A glutamine stood out on the helical face of the target, a putative PadR family transcriptional regulator from Actinomycetes, its long polar side chain rising beside a patch of small alanines. A nanobody directed at this face was edited stepwise, and each design was compared with the best one so far, termed the reference. All structures and outcomes described here were predicted by computation, and none was checked by experiment.

Target sequence: MADQTWPGDWLRGPLVLAVMRILLDGPTYGYAIGTRLEEAGLGSIKGGTLYPLLSRLDASGLVVTQWEQGEGGPGRKYFELTPEGRADFAARSAQWCEFARLTTTFIGEAGS

Starting nanobody sequence: EVQLVESGGGLVQAGGSLRLSCVASGITIRGRVLAWYRQPPGNERDWVATIFLEYIYYADSVKGRFTVSRDNAKNTLYLQMNSLEPEDTATYYCWDYDLKIWGQGTLVTVSS

This is the structural model for those sequences.
């Protein structure tokens, strides 16, 4: 069910963590991040959402943006998680995972 | 007053092992986002690992060699360091994410 579409307001919180999770595997460019998000089942994330998010992470010192000179074409940006970004991801993702567990349990009690 | 006190540092040969302790007072460590950092001589503090409940994250440089655990009854966080390398030489610090407090640090020296 990799084609799942989620309400936008559900993604607001965890999307930044998902992007950072992808960057844990190494530097990459925005198209590849988008592909990895879709493969994870988070839907097709548009560039109008993804690139401002990456820009905010850069401004916060959690990501660095670098230019790669394109052979025969324009350069392109790729993104890399900073050491501060790795530490921030560890803390925030741990908290998010527990929040999601508690929320799922509580909401699911209505079905019993 | 909340305090974090590290201990267990010392001199060890490359390939050896050490276990560091971080004893907390003034707070209960269960349910806290706690981290280990290290500061190599003449360098910035580097993130090592984070633990929150059952969620544990490690820096790539220590993954597979270091293990974080805790003993809630002793209000103590542990860092088991195996297969130590000279590059692991640093002062090791315990950190509470929400309170933004550090311990005093414990020096680990790994000789070749």
């Amino acid at each position: 069910m990799a084609d799942q579409t989620w309400p936008g307001d559900w993604l607001r919180g965890p999307l930044v963590l998902a992007v950072m999770r992808i960057l844990l595997d190494g530097p990459t460019y925005g198209y590849a991040i988008g592909t990895r998000l879709e493969e994870a089942g988070l839907g097709s994330i548009k560039g109008g959402t993804l690139y401002p998010l990456l820009s905010r992470l850069d401004a916060s010192g959690l990501v660095v943006t670098q230019w790669e000179q394109g052979e025969g074409g324009p350069g392109r940006k790729y993104f890399e998680l900073t050491p501060e970004g790795r530490a921030d991801f560890a803390a925030r993702s741990a908290q998010w995972c527990e929040f999601a567990r508690l929320t799922t349990t509580f909401i699911g009690e209505a079905g019993s | 007053e909340v305090q974090l006190v590290e201990s267990g540092g010392g001199l060890v040969q490359a390939g050896g092992s050490l276990r560091l302790s971080c004893v907390a007072s003034g707070i209960t460590i269960r349910g806290r986002v706690l981290a280990w950092y290290r500061q190599p001589p003449g360098n910035e503090r580097d993130w090592v690992a984070t633990i929150f409940l059952e969620y544990i994250y490690y820096a790539d440089s220590v993954k597979g060699r270091f293990t974080v655990s805790r003993d809630n009854a002793k209000n103590t966080l542990y860092l088991q360091m195996n297969s130590l390398e000279p590059e692991d030489t640093a002062t090791y610090y315990c950190w509470d994410y929400d309170l933004k407090i550090w311990g005093q640090g414990t020096l680990v020296t790994v000789s070749s």

Residues were numbered sequentially along each chain, not by an antibody scheme. In the starting model, the glutamine, target Gln95, met binder Val33 of CDR1 and Phe52 of CDR2. The binder also reached the helix through Thr50, Leu53, Tyr55 and Tyr57 of CDR2, framework Trp47, and Tyr97 of CDR3.

When edited by Tyr55Lys, the binder was predicted to bind less strongly. The tyrosine had rested against target Ala94, Cys97 and Glu98 and hydrogen-bonded to the Cys97 backbone. Lysine might have paired with the glutamate, but no reliable complex emerged, suggesting that charge did not substitute for the ring.

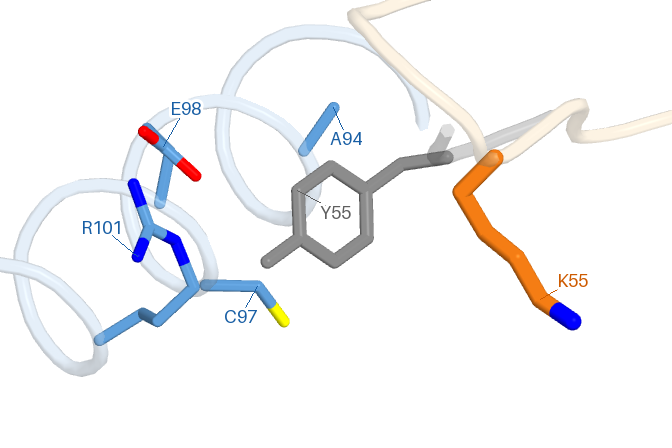
Tyr55Lys laid onto the reference pose near target Ala94, Cys97 and Glu98, with the old side chain gray, the new one orange and target residues blue. The close-ups each come from a single predicted structure, whose polar contacts are dashed; the description keeps to bonds found in a majority of the models.

Once the binder acquired Tyr57Glu/Tyr97Gly, the modelled complex was less stable. Binder Tyr57 had covered target Phe89, Ala90 and Ala94 and hydrogen-bonded to Ser93, while binder Tyr97 lay on target Ala91. The design could not be placed with confidence, plausibly because two rings had been removed from a largely nonpolar surface.

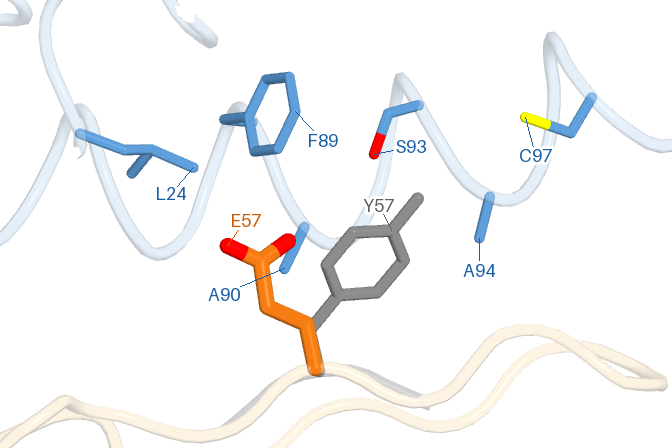
Tyr57Glu overlaid on the reference pose, with target Phe89, Ala90, Ser93 and Ala94.

Due to Tyr55Arg/Tyr97Lys, the predicted interaction was undermined. Flexible cations replaced the rings that had contacted target Ala94, Cys97 and Glu98 on one side and Ala91 on the other. No dependable arrangement was found, and the two effects could not be separated.

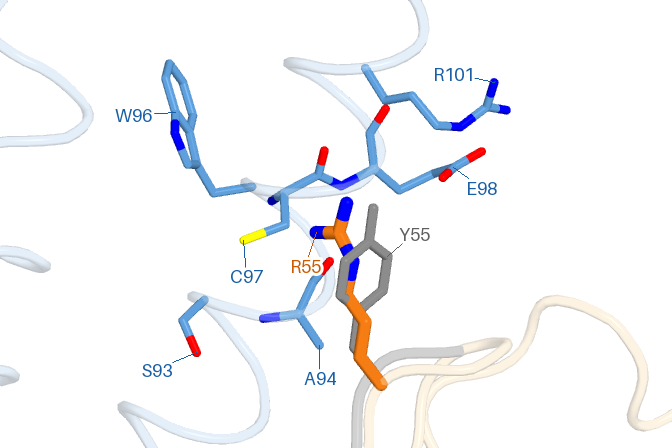
Tyr55Arg superimposed on the reference pose, beside target Ala94, Cys97, Glu98 and Arg101.

With Arg30Ser/Ile56Ala, the binder was expected to hold the target less strongly. Neither original residue, in CDR1 and CDR2 respectively, had touched the target consistently, yet the binding mode became uncertain. The contacts did not explain this loss.

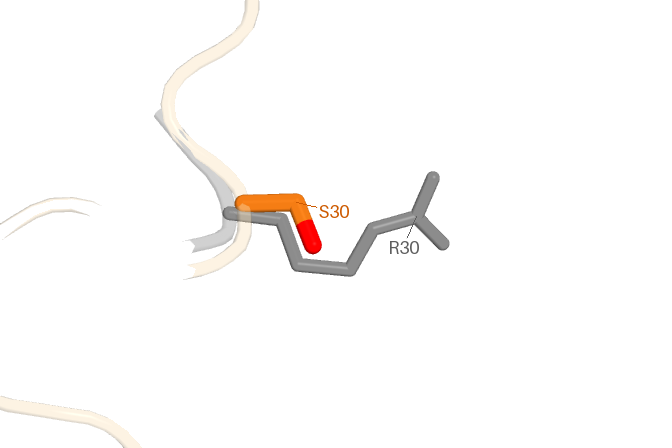
Arg30Ser laid onto the reference pose, with no target residue near enough to draw.

After the introduction of Thr50Gln/Tyr97Phe, the complex was computed to be less stable. Binder Thr50 had sat against target Ala90, and binder Tyr97 against the adjacent Ala91. A longer glutamine may have crowded the helix, or the tyrosine hydroxyl may have mattered, but there was no trustworthy pose to decide between them.

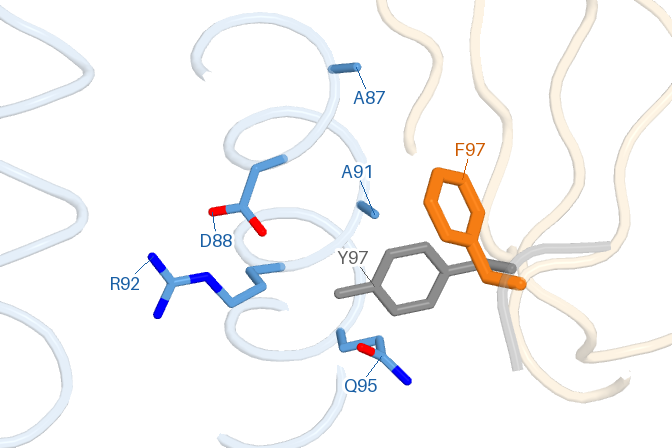
Tyr97Phe overlaid on the reference pose, near target Asp88, Ala91 and Arg92.

Through Tyr55Asn/Tyr97His, the modelled interaction was weakened. Both replacements could still form hydrogen bonds, but offered less nonpolar surface than the tyrosines had laid over target Ala91, Ala94 and Cys97. That reduction may have been why the binder found no definite position.

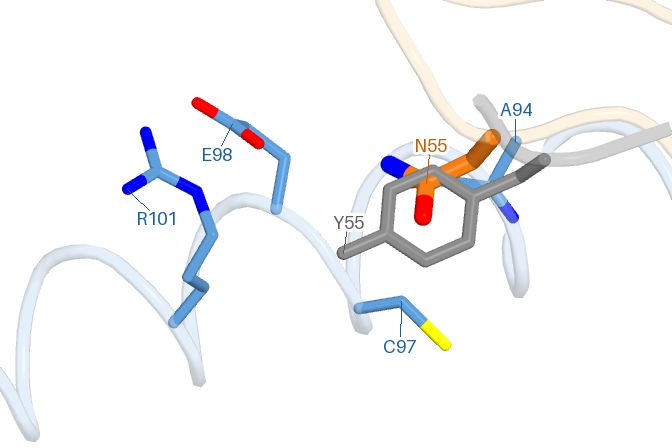
Tyr55Asn with target Ala94, Cys97, Glu98 and Arg101.

Edited by Tyr97Trp alone, the binder was predicted to bind less tightly. The tyrosine's contact with target Ala91 gave way to an unresolved interface. Aromatic character was apparently insufficient here, and the broad, rigid indole may have fitted poorly.

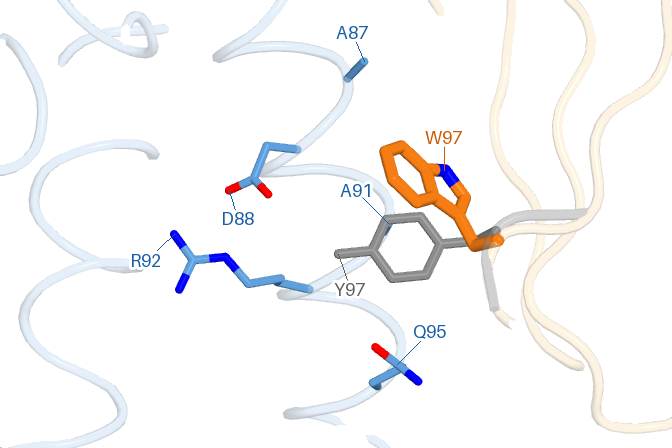
Tyr97Trp laid onto the reference pose, near target Asp88, Ala91, Arg92 and Gln95.

When the binder acquired Phe52Leu/Tyr55Ile, the computed complex lost stability. The two CDR2 rings had together spanned target Ala94, Gln95, Cys97 and Glu98. Their branched replacements were hydrophobic but yielded no convincing pose, which hinted that ring shape or reach mattered in at least one position.

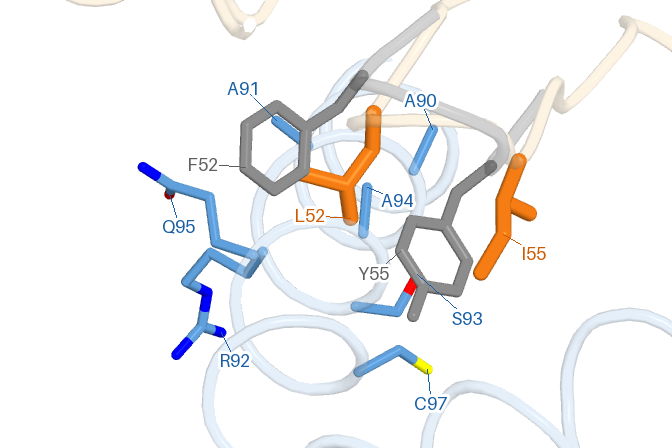
Phe52Leu/Tyr55Ile superimposed on the reference pose, with target Ala91, Ala94, Gln95 and Cys97.

Owing to Asp98Gly, the predicted interaction was undermined. This CDR3 aspartate had only grazed target Gln95, so lost contact hardly accounted for the uncertain placement that followed. Glycine may instead have loosened the loop that presented binder Tyr97.

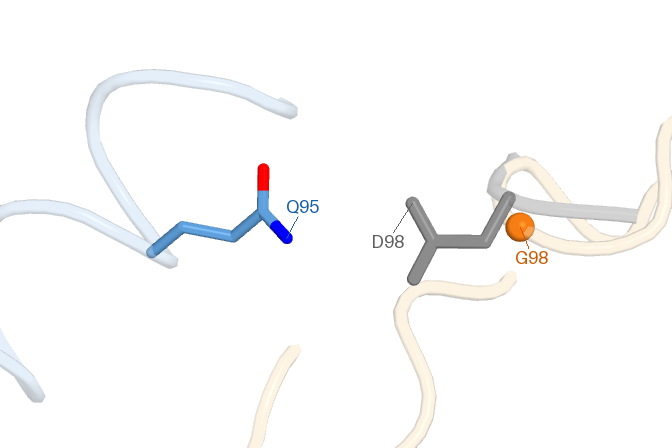
Asp98Gly overlaid on the reference pose, beside target Gln95.

Carrying Tyr97Phe/Asp98Ala, the binder was expected to bind less strongly. A ring remained available for target Ala91, but its hydroxyl was gone, as was the carboxylate near target Gln95, and no clear binding mode survived. Polar groups in CDR3 may therefore have been useful, although neither edit was tested alone.

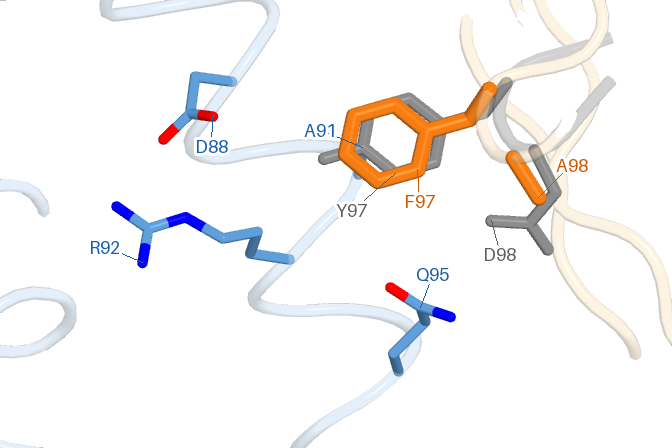
Tyr97Phe/Asp98Ala with target Asp88, Ala91, Arg92 and Gln95.

With Leu53Arg/Tyr57Phe, the modelled complex was less stable. Binder Leu53 had leaned on target Glu98, a plausible partner for arginine, while phenylalanine could not keep the hydrogen bond from binder Tyr57 to target Ser93. The pose was unreliable, and either change could have been responsible.

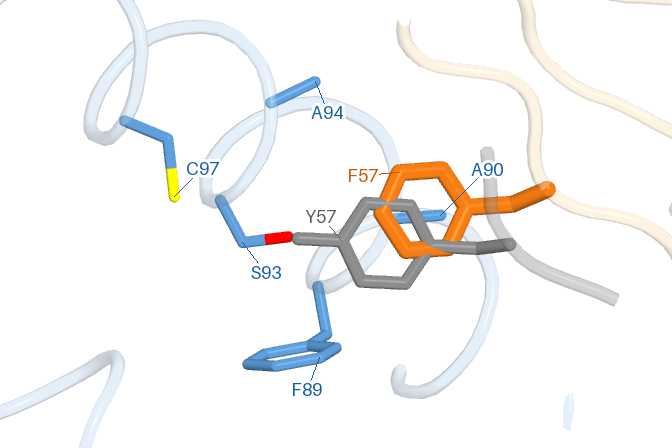
Tyr57Phe beside target Phe89, Ala90, Ser93 and Ala94.

Due to Tyr97Ile, the computed interaction was weakened. A short, branched side chain replaced the ring on target Ala91, and the binder no longer settled in a defined position. Together with the tryptophan result, this suggested that hydrophobicity alone did not satisfy the position.

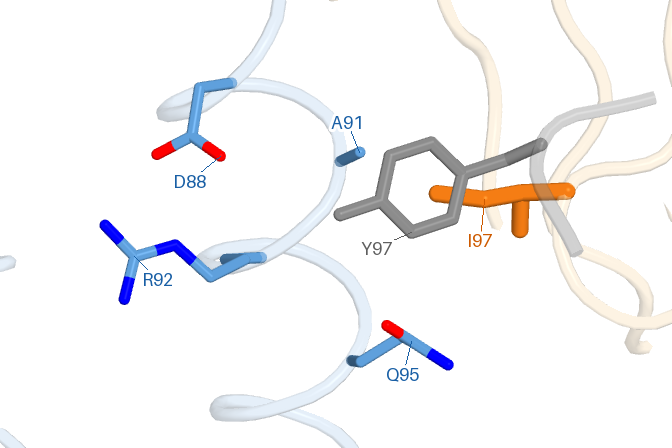
Tyr97Ile near target Asp88, Ala91, Arg92 and Gln95.

When edited by Phe52Tyr/Asp98Asn, the binder was predicted to bind more strongly, and this design became the reference. Binder Tyr52 kept the phenylalanine's contacts with target Ala94, Gln95 and Glu98, and binder Asn98 brushed Gln95 as the aspartate had. These unchanged contacts did not explain the gain. Both edits roughly preserved shape, one adding a hydroxyl and the other removing a charge, and neither could be credited separately.

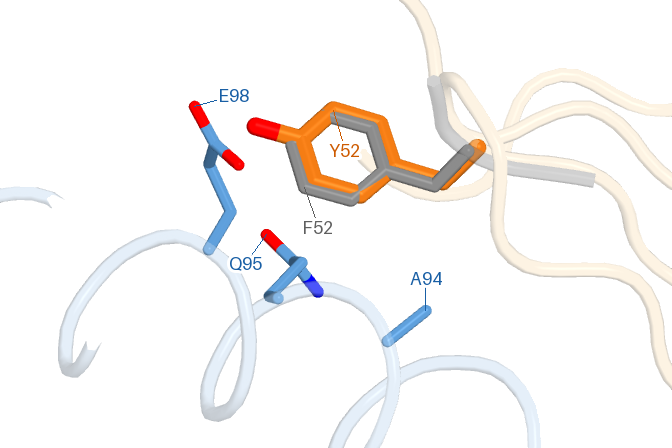
Phe52Tyr with target Ala94, Gln95 and Glu98.

Once the new reference acquired Tyr55Arg, the modelled complex was far less stable. The ring's packing against target Ala94, Cys97 and Glu98 was lost, with no credible arrangement in its place. As with lysine, a cation appeared to be a poor exchange for this tyrosine despite the nearby glutamate.

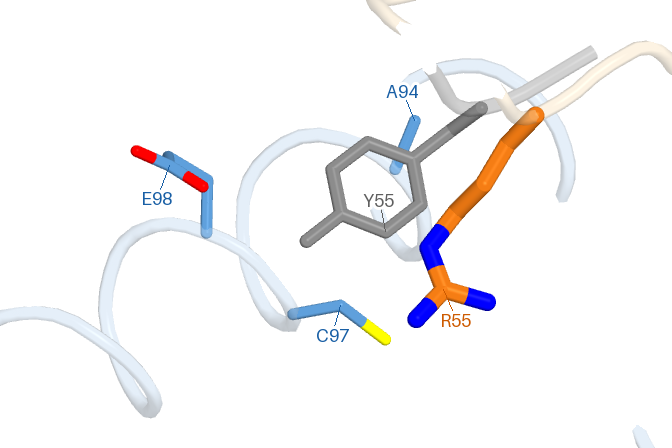
Tyr55Arg beside target Ala94, Cys97 and Glu98.

Due to Gly31Glu, the predicted interaction was reinforced, and the edit was carried forward. Neither glycine nor glutamate made a lasting contact with the target from this CDR1 position. Any benefit was presumably indirect, perhaps a less flexible loop or an altered balance of charge.

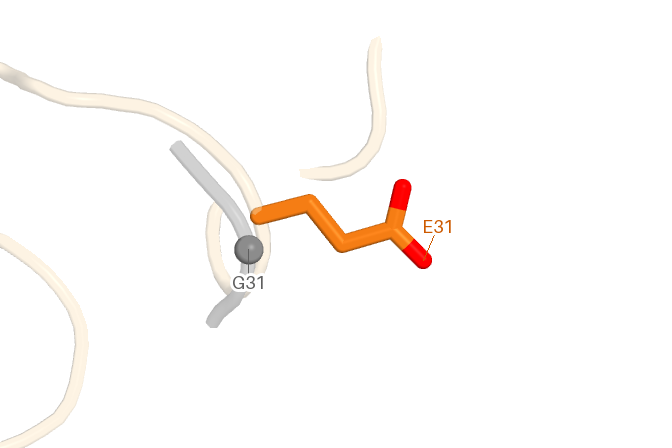
Gly31Glu, with no target residue close enough to be shown.

With Arg32Pro, the binder was expected to bind less strongly, so the reference stood. This CDR1 position had no persistent target contact before or after the edit. However, a hydrogen bond that binder Tyr97 made to target Asp88 in the reference disappeared, suggesting that the proline's backbone constraint was felt in CDR3.

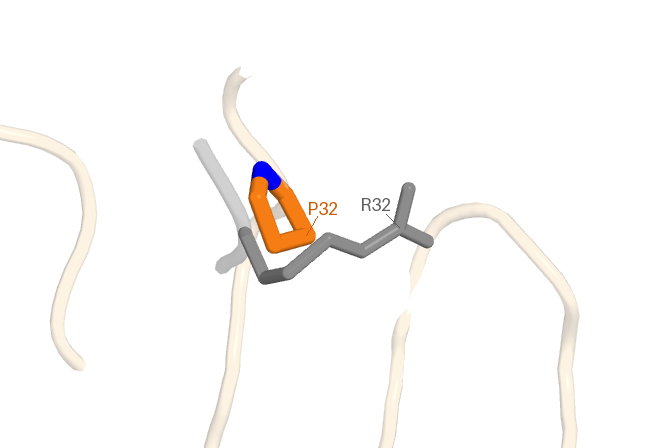
Arg32Pro, with no target residue within drawing range.

After the binder acquired Val33Met/Tyr55Met, the complex was computed to be much less stable. Binder Val33 had fitted against target Ala91 and Gln95, while binder Tyr55 lay over target Ala94, Cys97 and Glu98 and by now hydrogen-bonded to both the backbone and side chain of that glutamate. Methionine could not reproduce those bonds and may have been too long for the valine's space. No secure pose remained to distinguish the two causes.

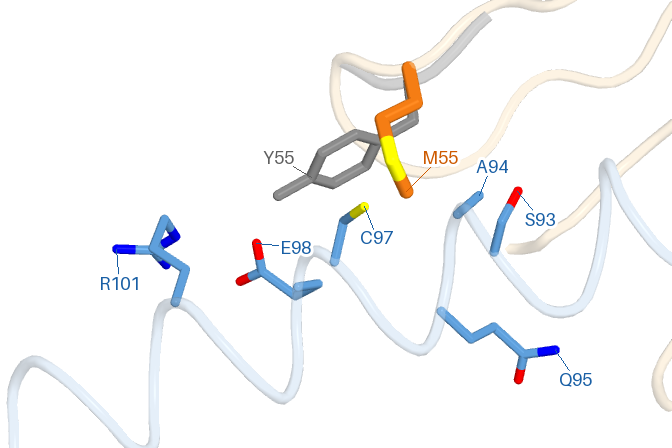
Tyr55Met laid onto the reference pose, with target Ala94, Cys97, Glu98 and Arg101.

Through Arg32Pro/Tyr97Arg, the modelled interaction was greatly reinforced, and both edits entered the reference. Where binder Tyr97 had touched target Ala91 and hydrogen-bonded to Asp88, arginine formed a salt bridge with Asp88 and lay against target Arg92, despite their like charges. Binder Pro32 only skimmed target Gln95.

The binder also shifted on the helix. Its Glu31 gained a backbone hydrogen bond to target Gln95, its Val33 reached target Arg92, and its framework Tyr37 hydrogen-bonded to target Glu84. In exchange, binder Trp47 and Thr50 left target Ala90, and binder Tyr52 left target Glu98. Because the proline alone had been unfavorable in the same background, the arginine and its salt bridge were the likely source of the gain, although whether they needed the proline remained unknown.

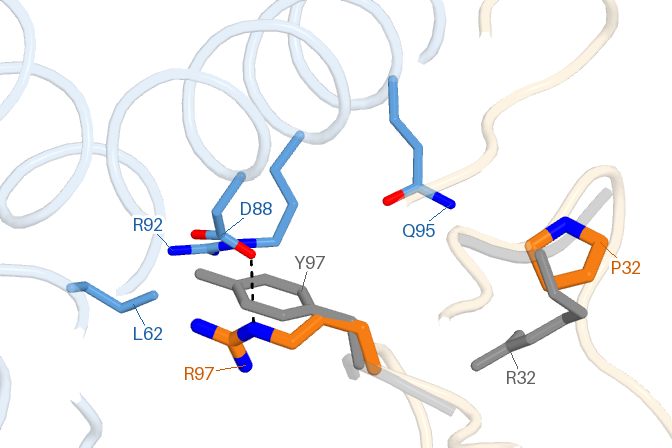
Arg32Pro/Tyr97Arg, with the previous binder laid onto the new pose near target Leu62, Asp88, Arg92 and Gln95.

When edited by Arg30His, the binder was predicted to bind about as strongly, and the edit was not retained. The CDR1 arginine had lightly touched target Gln95 and Leu102, and histidine kept only the first of these contacts. Such marginal contacts apparently contributed little.

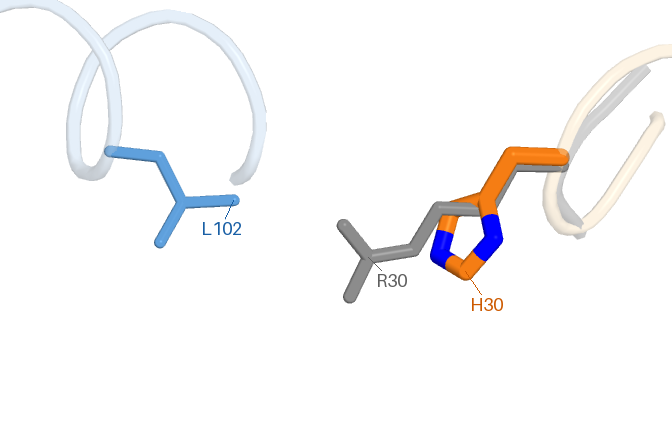
Arg30His near target Leu102.

The best design overall thus carried Gly31Glu/Arg32Pro/Phe52Tyr/Tyr97Arg/Asp98Asn. It was predicted to bind far better than the starting nanobody, and its interface was modelled with confidence.

Final nanobody sequence: EVQLVESGGGLVQAGGSLRLSCVASGITIREPVLAWYRQPPGNERDWVATIYLEYIYYADSVKGRFTVSRDNAKNTLYLQMNSLEPEDTATYYCWDRNLKIWGQGTLVTVSS

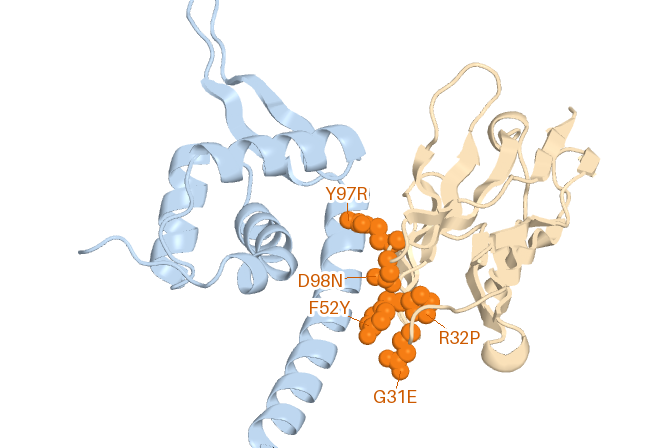
The whole final complex, with the target pale blue, the binder pale orange and the side chains that differ from the start as orange spheres.

Taken together, the predictions favored a binder that covered the alanine patch of the helix and supplied partners for the polar residues around it. The clearest preference was for arginine at binder position 97, paired with target Asp88 and seen only alongside binder Pro32. Rings and compact side chains covered the patch: binder Trp47 lay on target Pro83, Glu84 and Ala87, Thr50 on target Ala87, Tyr57 on target Ala87 and Ala90, Val33 on target Ala91, Arg92 and Gln95, and Tyr52 on target Ala91, Ala94 and Gln95. Hydrogen bonds completed the interface, from binder Tyr37 to target Glu84, and from binder Asn98 and the Glu31 backbone to target Gln95.

The predictions disfavored tryptophan or isoleucine at binder position 97, glycine at 98, and proline at 32 without the accompanying arginine. Every design that replaced binder Tyr55 also fared worse, although all preceded the shift in pose, and this residue was not among the main contacts of the final model. Replacements of binder Val33, Thr50 and Tyr57, and loss of the ring at position 52, occurred only in unfavorable pairs, so the case for keeping them was weaker. On balance, the models favored preserving the CDR2 rings and placing a long cationic side chain where it could reach target Asp88.